Researcher: This minibinder covers a stretch of helix and loop on a HIT family protein from Bacillota, where leucines and isoleucines lie among acidic side chains.

The target sequence is: MECLGCNLANKNLPVHVVFEDEYVCCFLDHEPFNEGHIMILPKKHVYDVEELDENTAGSIMNASILLSKAIKKLFNPDGITICQNGGIFNELTHYHMHVVPRYKGQSFADFYSEDEIIIEDETKLKETAGELMEVISKLNK

The starting binder, 68 residues long, is: SEEERRARAWHLMMLLAKEVAERHGIKLTKRIQSQAAFRAFMAHGGRYELVTEEEMARNLREVRRALQ

In silico complex, binder last:
């Protein structure tokens, strides 16, 4: 039970899952930059991007495409930021890709600011996850 | 439900880590917060009410040192 990311990705810790397949688990960030901020984690322990195998890397990218479509349908953002942080900047000690709805007037530098850490309400997270799952279900026909 | 209780407990654990860091003057990052909360959550089987302020403060300091 050493890796926080493994415990999240395999649902040993509570997560608000929006999409999952054999290789990845996608769930809402507790401390979202914006509503609909999703993290994509491999289920197996992977530290950084260069350690990803082909199947896992493929699933991560395919999930990011699907989630981008769902975010656009549900939130109509001005754009989407996709990013990953490695090394000491990885808060989970486990590879994860952020998929983040973005809006005009919100600086990208604010995404990395730790001046104010805001934990989203559990009821709101459950609501957002339900809405995303419904949209994803319709897209995955 | 048990699933809802655990989700609330994890949420409260993250909040406790933030609040204790503020009260103890410990500079917080998302990594320090999440790792300290994780240690406390796993140590008590997800029972938020069993975590003391002193234990959380210790977790925060230990995680911070390990990341230096």
């Amino acid at each position: 039970m050493e890796c926080l990311g493994c415990n999240l990705a395999n649902k040993n810790l509570p997560v608000h899952v929006v999409f999952e397949d054999e290789y990845v688990c996608c769930f809402l960030d507790h401390e979202p930059f914006n509503e609909g901020h999703i993290m994509i984690l491999p289920k197996k322990h992977v530290y950084d991007v260069e350690e990803l195998d082909e199947n896992t890397a493929g699933s991560i990218m395919n999930a990011s495409i699907l989630l981008s479509k769902a975010i656009k349908k549900l939130f109509n953002p001005d754009g989407i930021t996709i990013c990953q942080n490695g090394g000491i900047f990885n808060e989970l000690t486990h590879y994860h890709m952020h998929v983040v709805p973005r809006y005009k007037g919100q600086s990208f530098a604010d995404f990395y600011s730790e001046d104010e850490i805001i934990i989203e309400d559990e009821t709101k997270l459950k609501e957002t996850a339900g809405e995303l799952m419904e949209v994803i279900s319709k897209l995955n026909k | 439900s048990e699933e809802e209780r655990r989700a609330r407990a994890w949420h409260l654990m993250m909040l406790l880590a933030k609040e204790v860091a503020e009260r103890h003057g410990i500079k917080l990052t998302k990594r320090i917060q999440s790792q300290a909360a994780f240690r406390a959550f796993m140590a008590h089987g997800g029972r938020y009410e069993l975590v003391t302020e002193e234990e959380m403060a210790r977790n925060l300091r230990e995680v911070r040192r390990a990341l230096q």

Modeller: The structures and binding changes are all computed, not measured. Each variant mutates the binder and is compared with the current lead, initially this starting design.

Researcher: Is leucine in place of Lys30 expected to increase affinity?

Modeller: No, a large decrease is expected. In the binder's second helix, Lys30 hydrogen-bonds to the backbone of target Glu31 and rests against target Glu91 and Ile117. Leucine lacks the charged amine that probably suits these acidic surroundings, and the variant has no reliably predicted pose.

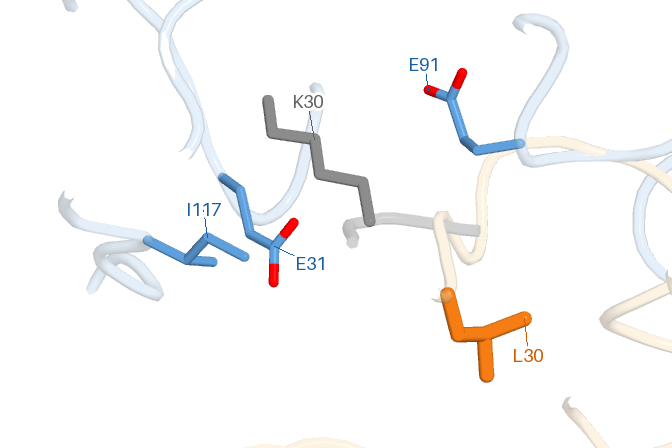
Leucine in place of Lys30, overlaid on the earlier pose near target Glu31, Glu91 and Ile117, with the old side chain gray, the new orange and target residues blue. Each close-up shows one of several predicted models, with close polar atoms joined by dashes; the discussion ignores those that don't recur across predictions.

Researcher: Which way does binding move with arginine in place of Gln35?

Modeller: Sharply downward, by prediction. Gln35, also in the second helix, hydrogen-bonds to the backbone of target Glu91. The longer, charged arginine may fit poorly, but its placement is too uncertain to tell.

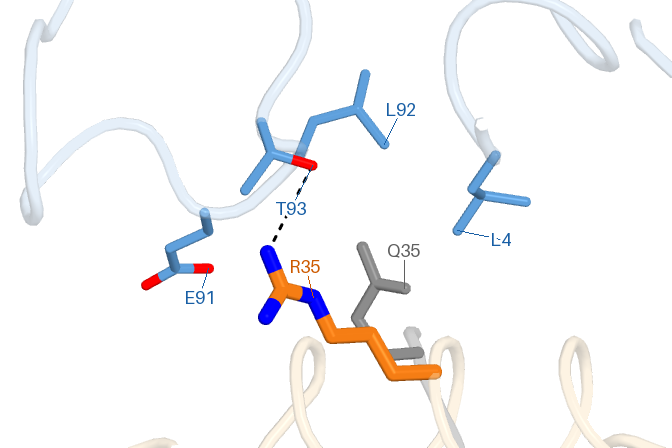
Arginine in place of Gln35, with target Leu4, Glu91, Leu92 and Thr93.

Researcher: Is asparagine in place of Glu4 an upgrade?

Modeller: More of a predicted sidegrade. Glu4, in the first helix, only grazes target Lys126. Asparagine hydrogen-bonds to it, but binder Lys30 loses its bond to target Glu31, perhaps offsetting the gain. The lead stays.

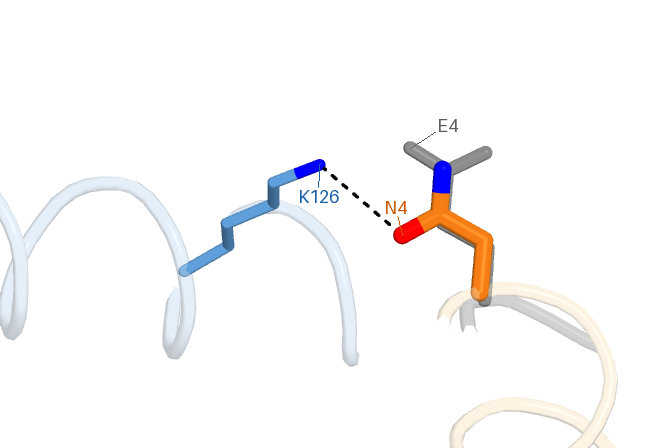
Asparagine in place of Glu4, with target Lys126.

Researcher: Would methionine in place of Glu4, with leucine in place of both Lys18 and Gln35, keep, gain or lose binding?

Modeller: It is predicted to lose a great deal, with no dependable pose. Binder Glu4 and Lys18 only brush target Lys126 and Ile117, while leucine at 35 cannot make glutamine's hydrogen bond. No single mutation can be blamed.

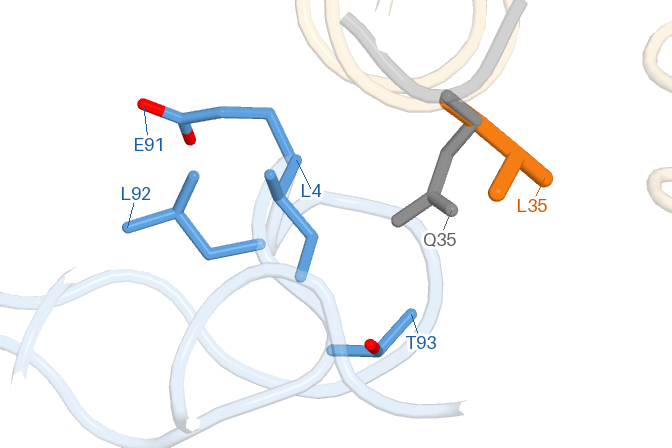
Leucine in place of Gln35, overlaid on the earlier pose near target Leu4 and Glu91.

Researcher: Does glutamine in place of Glu4 give a stronger binder?

Modeller: No, it is predicted to bind about as well. Both side chains scarcely reach target Lys126, so removing the charge apparently costs little. The starting design still leads.

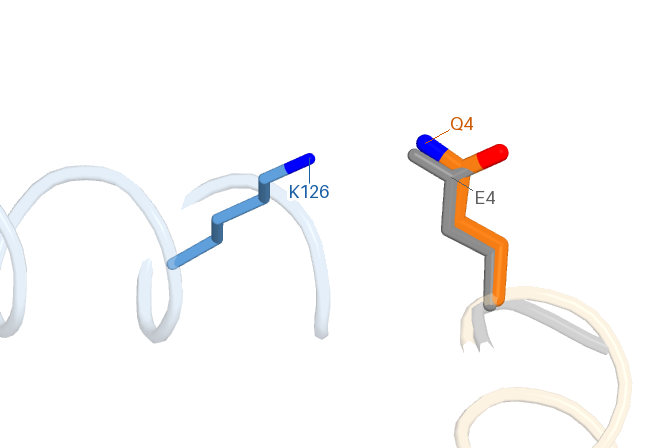
Glutamine in place of Glu4, with target Lys126.

Researcher: Do aspartate in place of Glu4 and glutamine in place of Arg31 weaken the binder?

Modeller: No, predicted binding is stronger, making this the current lead. Asp4 forms a salt bridge with target Lys126. In the second helix, Gln31 still leans on target Glu91 but gives up arginine's hydrogen bonds to the backbones of target Gly87 and Ile88. Binder Ser34 also loses its bond to target Glu91. The bridge may help, but neither mutation is tested alone.

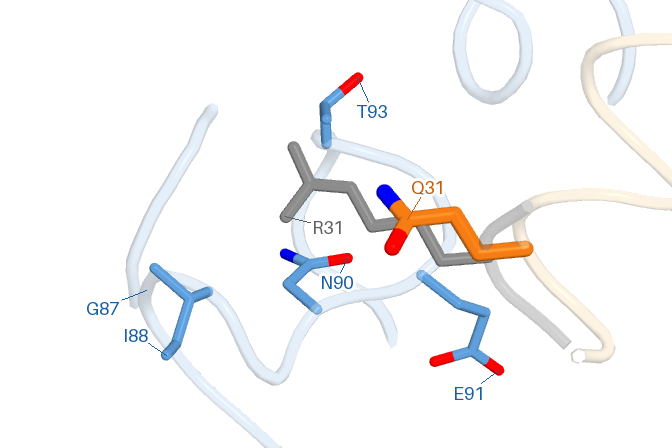
Glutamine in place of Arg31, with target Gly87, Ile88 and Glu91.

Researcher: Should glutamate in place of Gln35 raise affinity?

Modeller: Yes, an increase is expected, and it carries forward. In the current lead Gln35 lies against target Leu4, and glutamate does the same, so the contacts don't explain the gain.

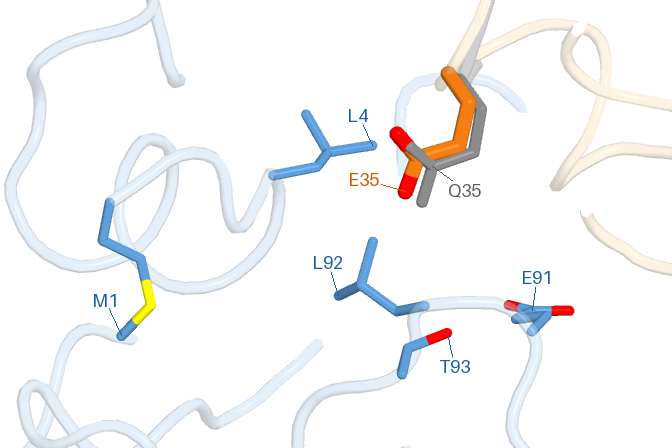
Glutamate in place of Gln35, with target Met1, Leu4 and Glu91.

Researcher: In which direction does methionine in place of Ser34 take binding?

Modeller: Upward in the model, so it joins the lead. Serine hardly reaches target Leu4, whereas methionine packs against it, and binder Met14 now meets target His30. The longer, nonpolar chain probably covers hydrophobic surface that serine leaves open.

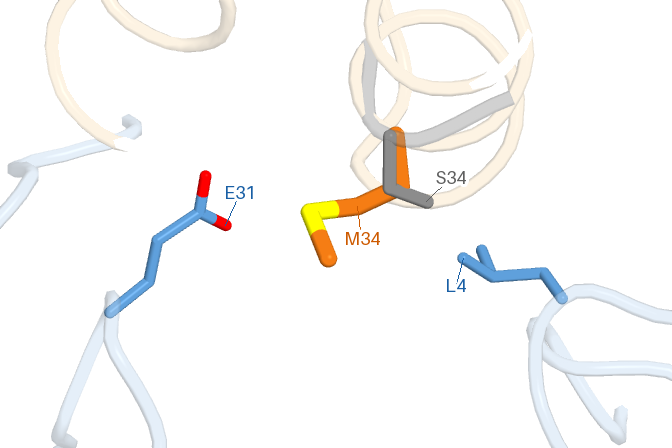
Methionine in place of Ser34, with target Leu4 and Glu31.

Researcher: Is tyrosine in place of Phe38 an upgrade?

Modeller: No, a large predicted downgrade. From the second helix, Phe38 contacts target Glu2, Cys3, Leu4, Asn7 and Leu13. Tyrosine keeps the last three and hydrogen-bonds to Glu2 and Asn7. Those bonds may not repay the cost of fitting a hydroxyl here and stripping away its water.

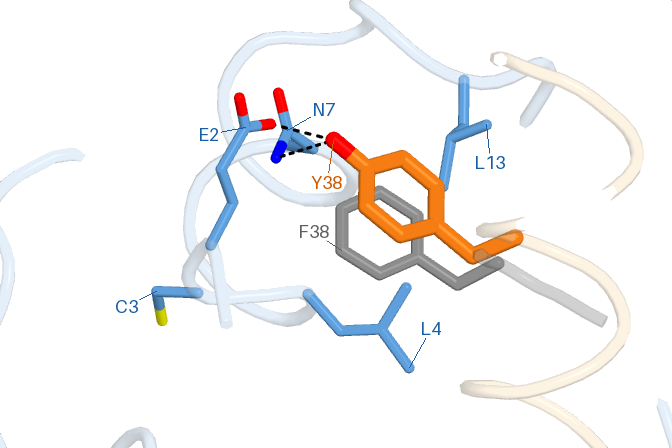
Tyrosine in place of Phe38, with target Glu2, Leu4, Asn7 and Leu13.

Researcher: Does binding hold, rise or fall with arginine in place of Glu35?

Modeller: It is expected to fall. Glutamate's packing against target Leu4 gives way to glancing contacts with target Leu4, Glu91 and Thr93. Arginine has now fared poorly here in both backgrounds, despite the nearby acid, which suggests a poor fit.

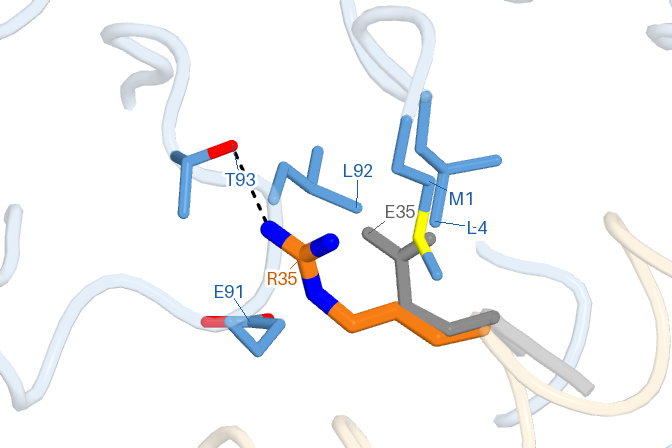
Arginine in place of Glu35, with target Leu4, Glu91 and Thr93.

Researcher: Is the variant with methionine in place of Phe38 a stronger binder?

Modeller: Yes, it is predicted to be stronger and becomes the current lead. Methionine lets go of target Glu2 and Cys3 but keeps Leu4, Asn7 and Leu13. Binder Met34 now reaches target Leu8, and binder Lys18 forms a salt bridge with target Glu116, although binder Glu22 approaches that same negative charge and binder Gln33 loses a hydrogen bond to target Glu31. A flexible nonpolar chain may let the helices settle better than a rigid ring does.

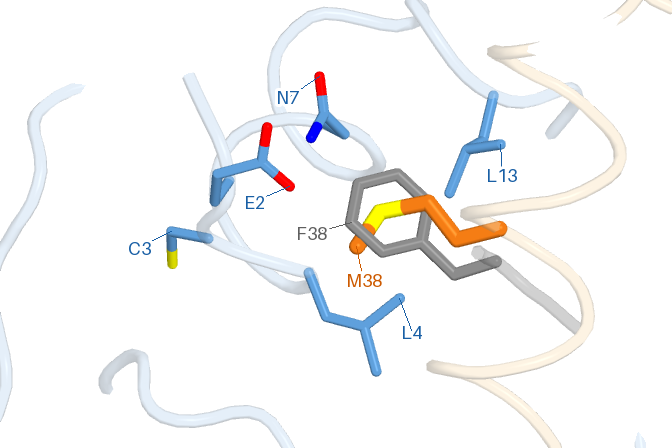
Methionine in place of Phe38, with target Leu4, Asn7 and Leu13.

Researcher: Does tryptophan in place of Arg8 weaken binding?

Modeller: No, predicted binding is about unchanged, and the lead stays. Arg8, in the first helix, skims target Glu122, while tryptophan lies against it. Extra contact at this apparently peripheral site seems to add little.

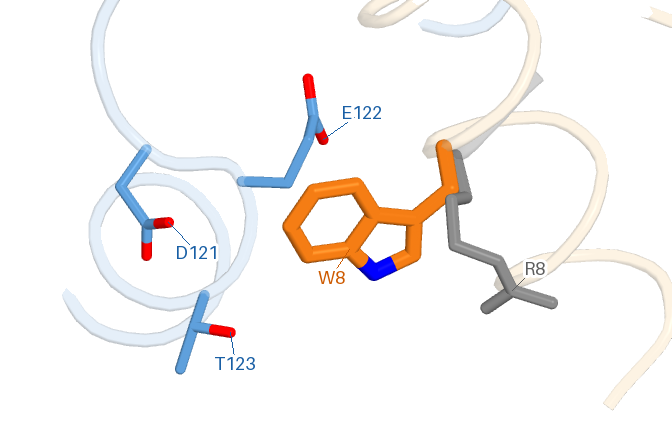
Tryptophan in place of Arg8, with target Asp121, Glu122 and Thr123.

Researcher: Is isoleucine in place of each of Met14, Met34 and Glu35 expected to increase affinity?

Modeller: No, a large decrease is expected. Binder position 14 shifts from target His30 to Ile119. Position 34 keeps target Leu4 but trades Leu8 and His30 for Ile117, and position 35 moves from target Leu4 to Met1. Binder Leu15 and Met42 also lose contacts. Short, branched isoleucine may lack methionine's reach, but the three effects can't be separated.

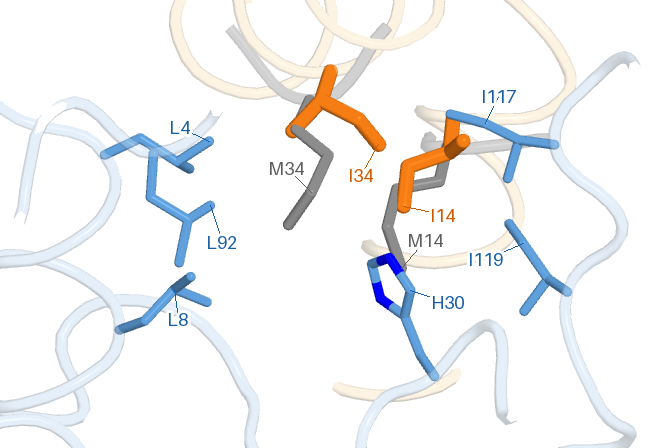
Isoleucine in place of Met34 and Met14, with target Leu4, Leu8, His30 and Ile119.

Researcher: Which way does binding go with arginine in place of Met38?

Modeller: Downward, by prediction. Arginine gains a salt bridge with target Glu2 and still touches Leu4 and Leu13, but loses Asn7. The bridge from binder Lys18 to target Glu116 also disappears. As with tyrosine, a polar tip seems unsuited to this spot between leucines.

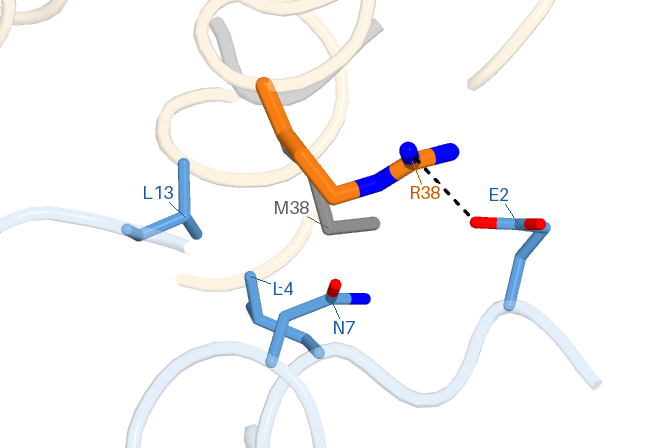
Arginine in place of Met38, with target Glu2, Leu4, Asn7 and Leu13.

Researcher: Is alanine in place of Phe41 an upgrade?

Modeller: No, a large downgrade is predicted. This second-helix ring covers target Leu13 and Pro14, whereas alanine makes no lasting contact. Binder Met42 also slips from target Asn12 and Leu13 toward Glu2. The ring probably anchors this end of the helix.

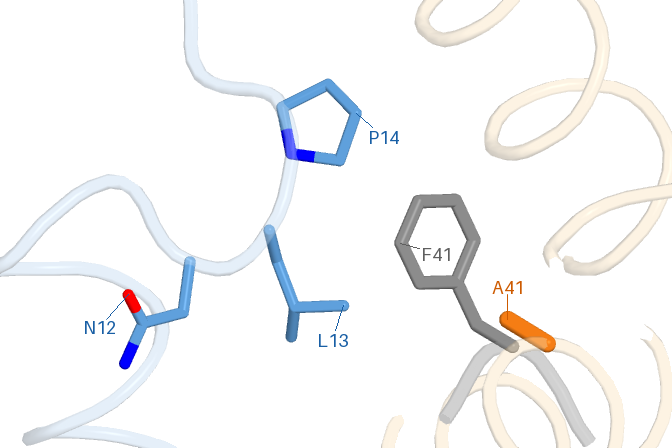
Alanine in place of Phe41, with target Asn12, Leu13 and Pro14.

Researcher: With alanine in place of Glu3, lysine in place of Gln33 and phenylalanine in place of Met42, is binding kept, gained or lost?

Modeller: A gain is predicted, and all three carry forward. Binder position 3 has no stable target contact either way. In the second helix, Gln33 only brushes target Glu31 and Ile119, while lysine forms a salt bridge with Glu31 and a hydrogen bond to target His30. Phe42 keeps methionine's contacts with target Asn7, Asn12 and Leu13. The charge pairing is a plausible contributor, but no variant isolates it.

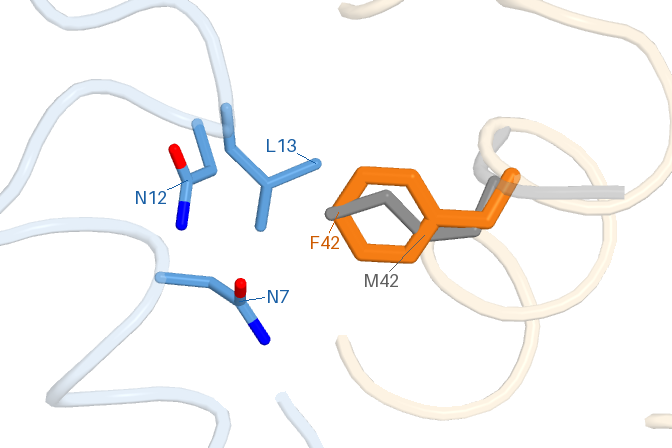
Phenylalanine in place of Met42, with target Asn7, Asn12 and Leu13.

Researcher: Which design is best overall?

Modeller: That last variant, predicted to bind far better than the start, with a confidently modelled interface. It carries Ala3, Asp4, Gln31, Lys33, Met34, Glu35, Met38 and Phe42.

Its sequence is: SEADRRARAWHLMMLLAKEVAERHGIKLTKQIKMEAAMRAFFAHGGRYELVTEEEMARNLREVRRALQ

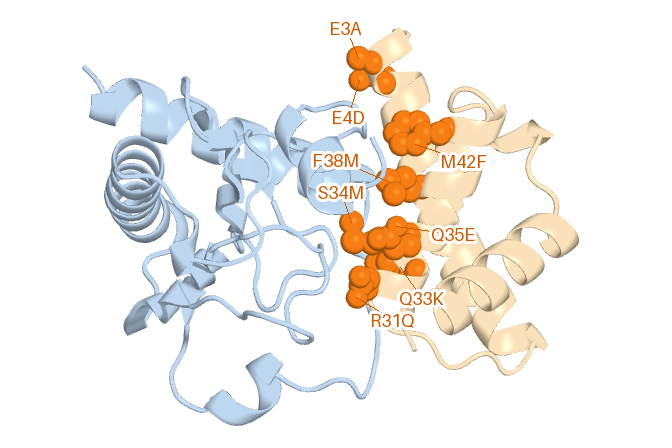
The final complex, with the target pale blue, the binder pale orange and side chains that differ from the start as orange spheres.

Researcher: What does this target want from a binder?

Modeller: The predictions favor nonpolar cover over target Leu4, Leu8, Leu13 and Pro14: flexible methionines at binder positions 34 and 38 and a bulky phenylalanine at 41, accompanied by Trp10 and Phe42. They also favor keeping binder Lys30 beside target Asp29, Glu31 and Glu91, and glutamate at 35. Binder Lys33 and Asp4 pair with opposite target charges, though their individual value is unresolved.

The predictions argue against leucine at binder position 30, arginine at 35, tyrosine or arginine at 38, and alanine at 41. Both variants that introduce several aliphatic side chains together also fare badly, so hydrophobicity appears to help only where the shape fits.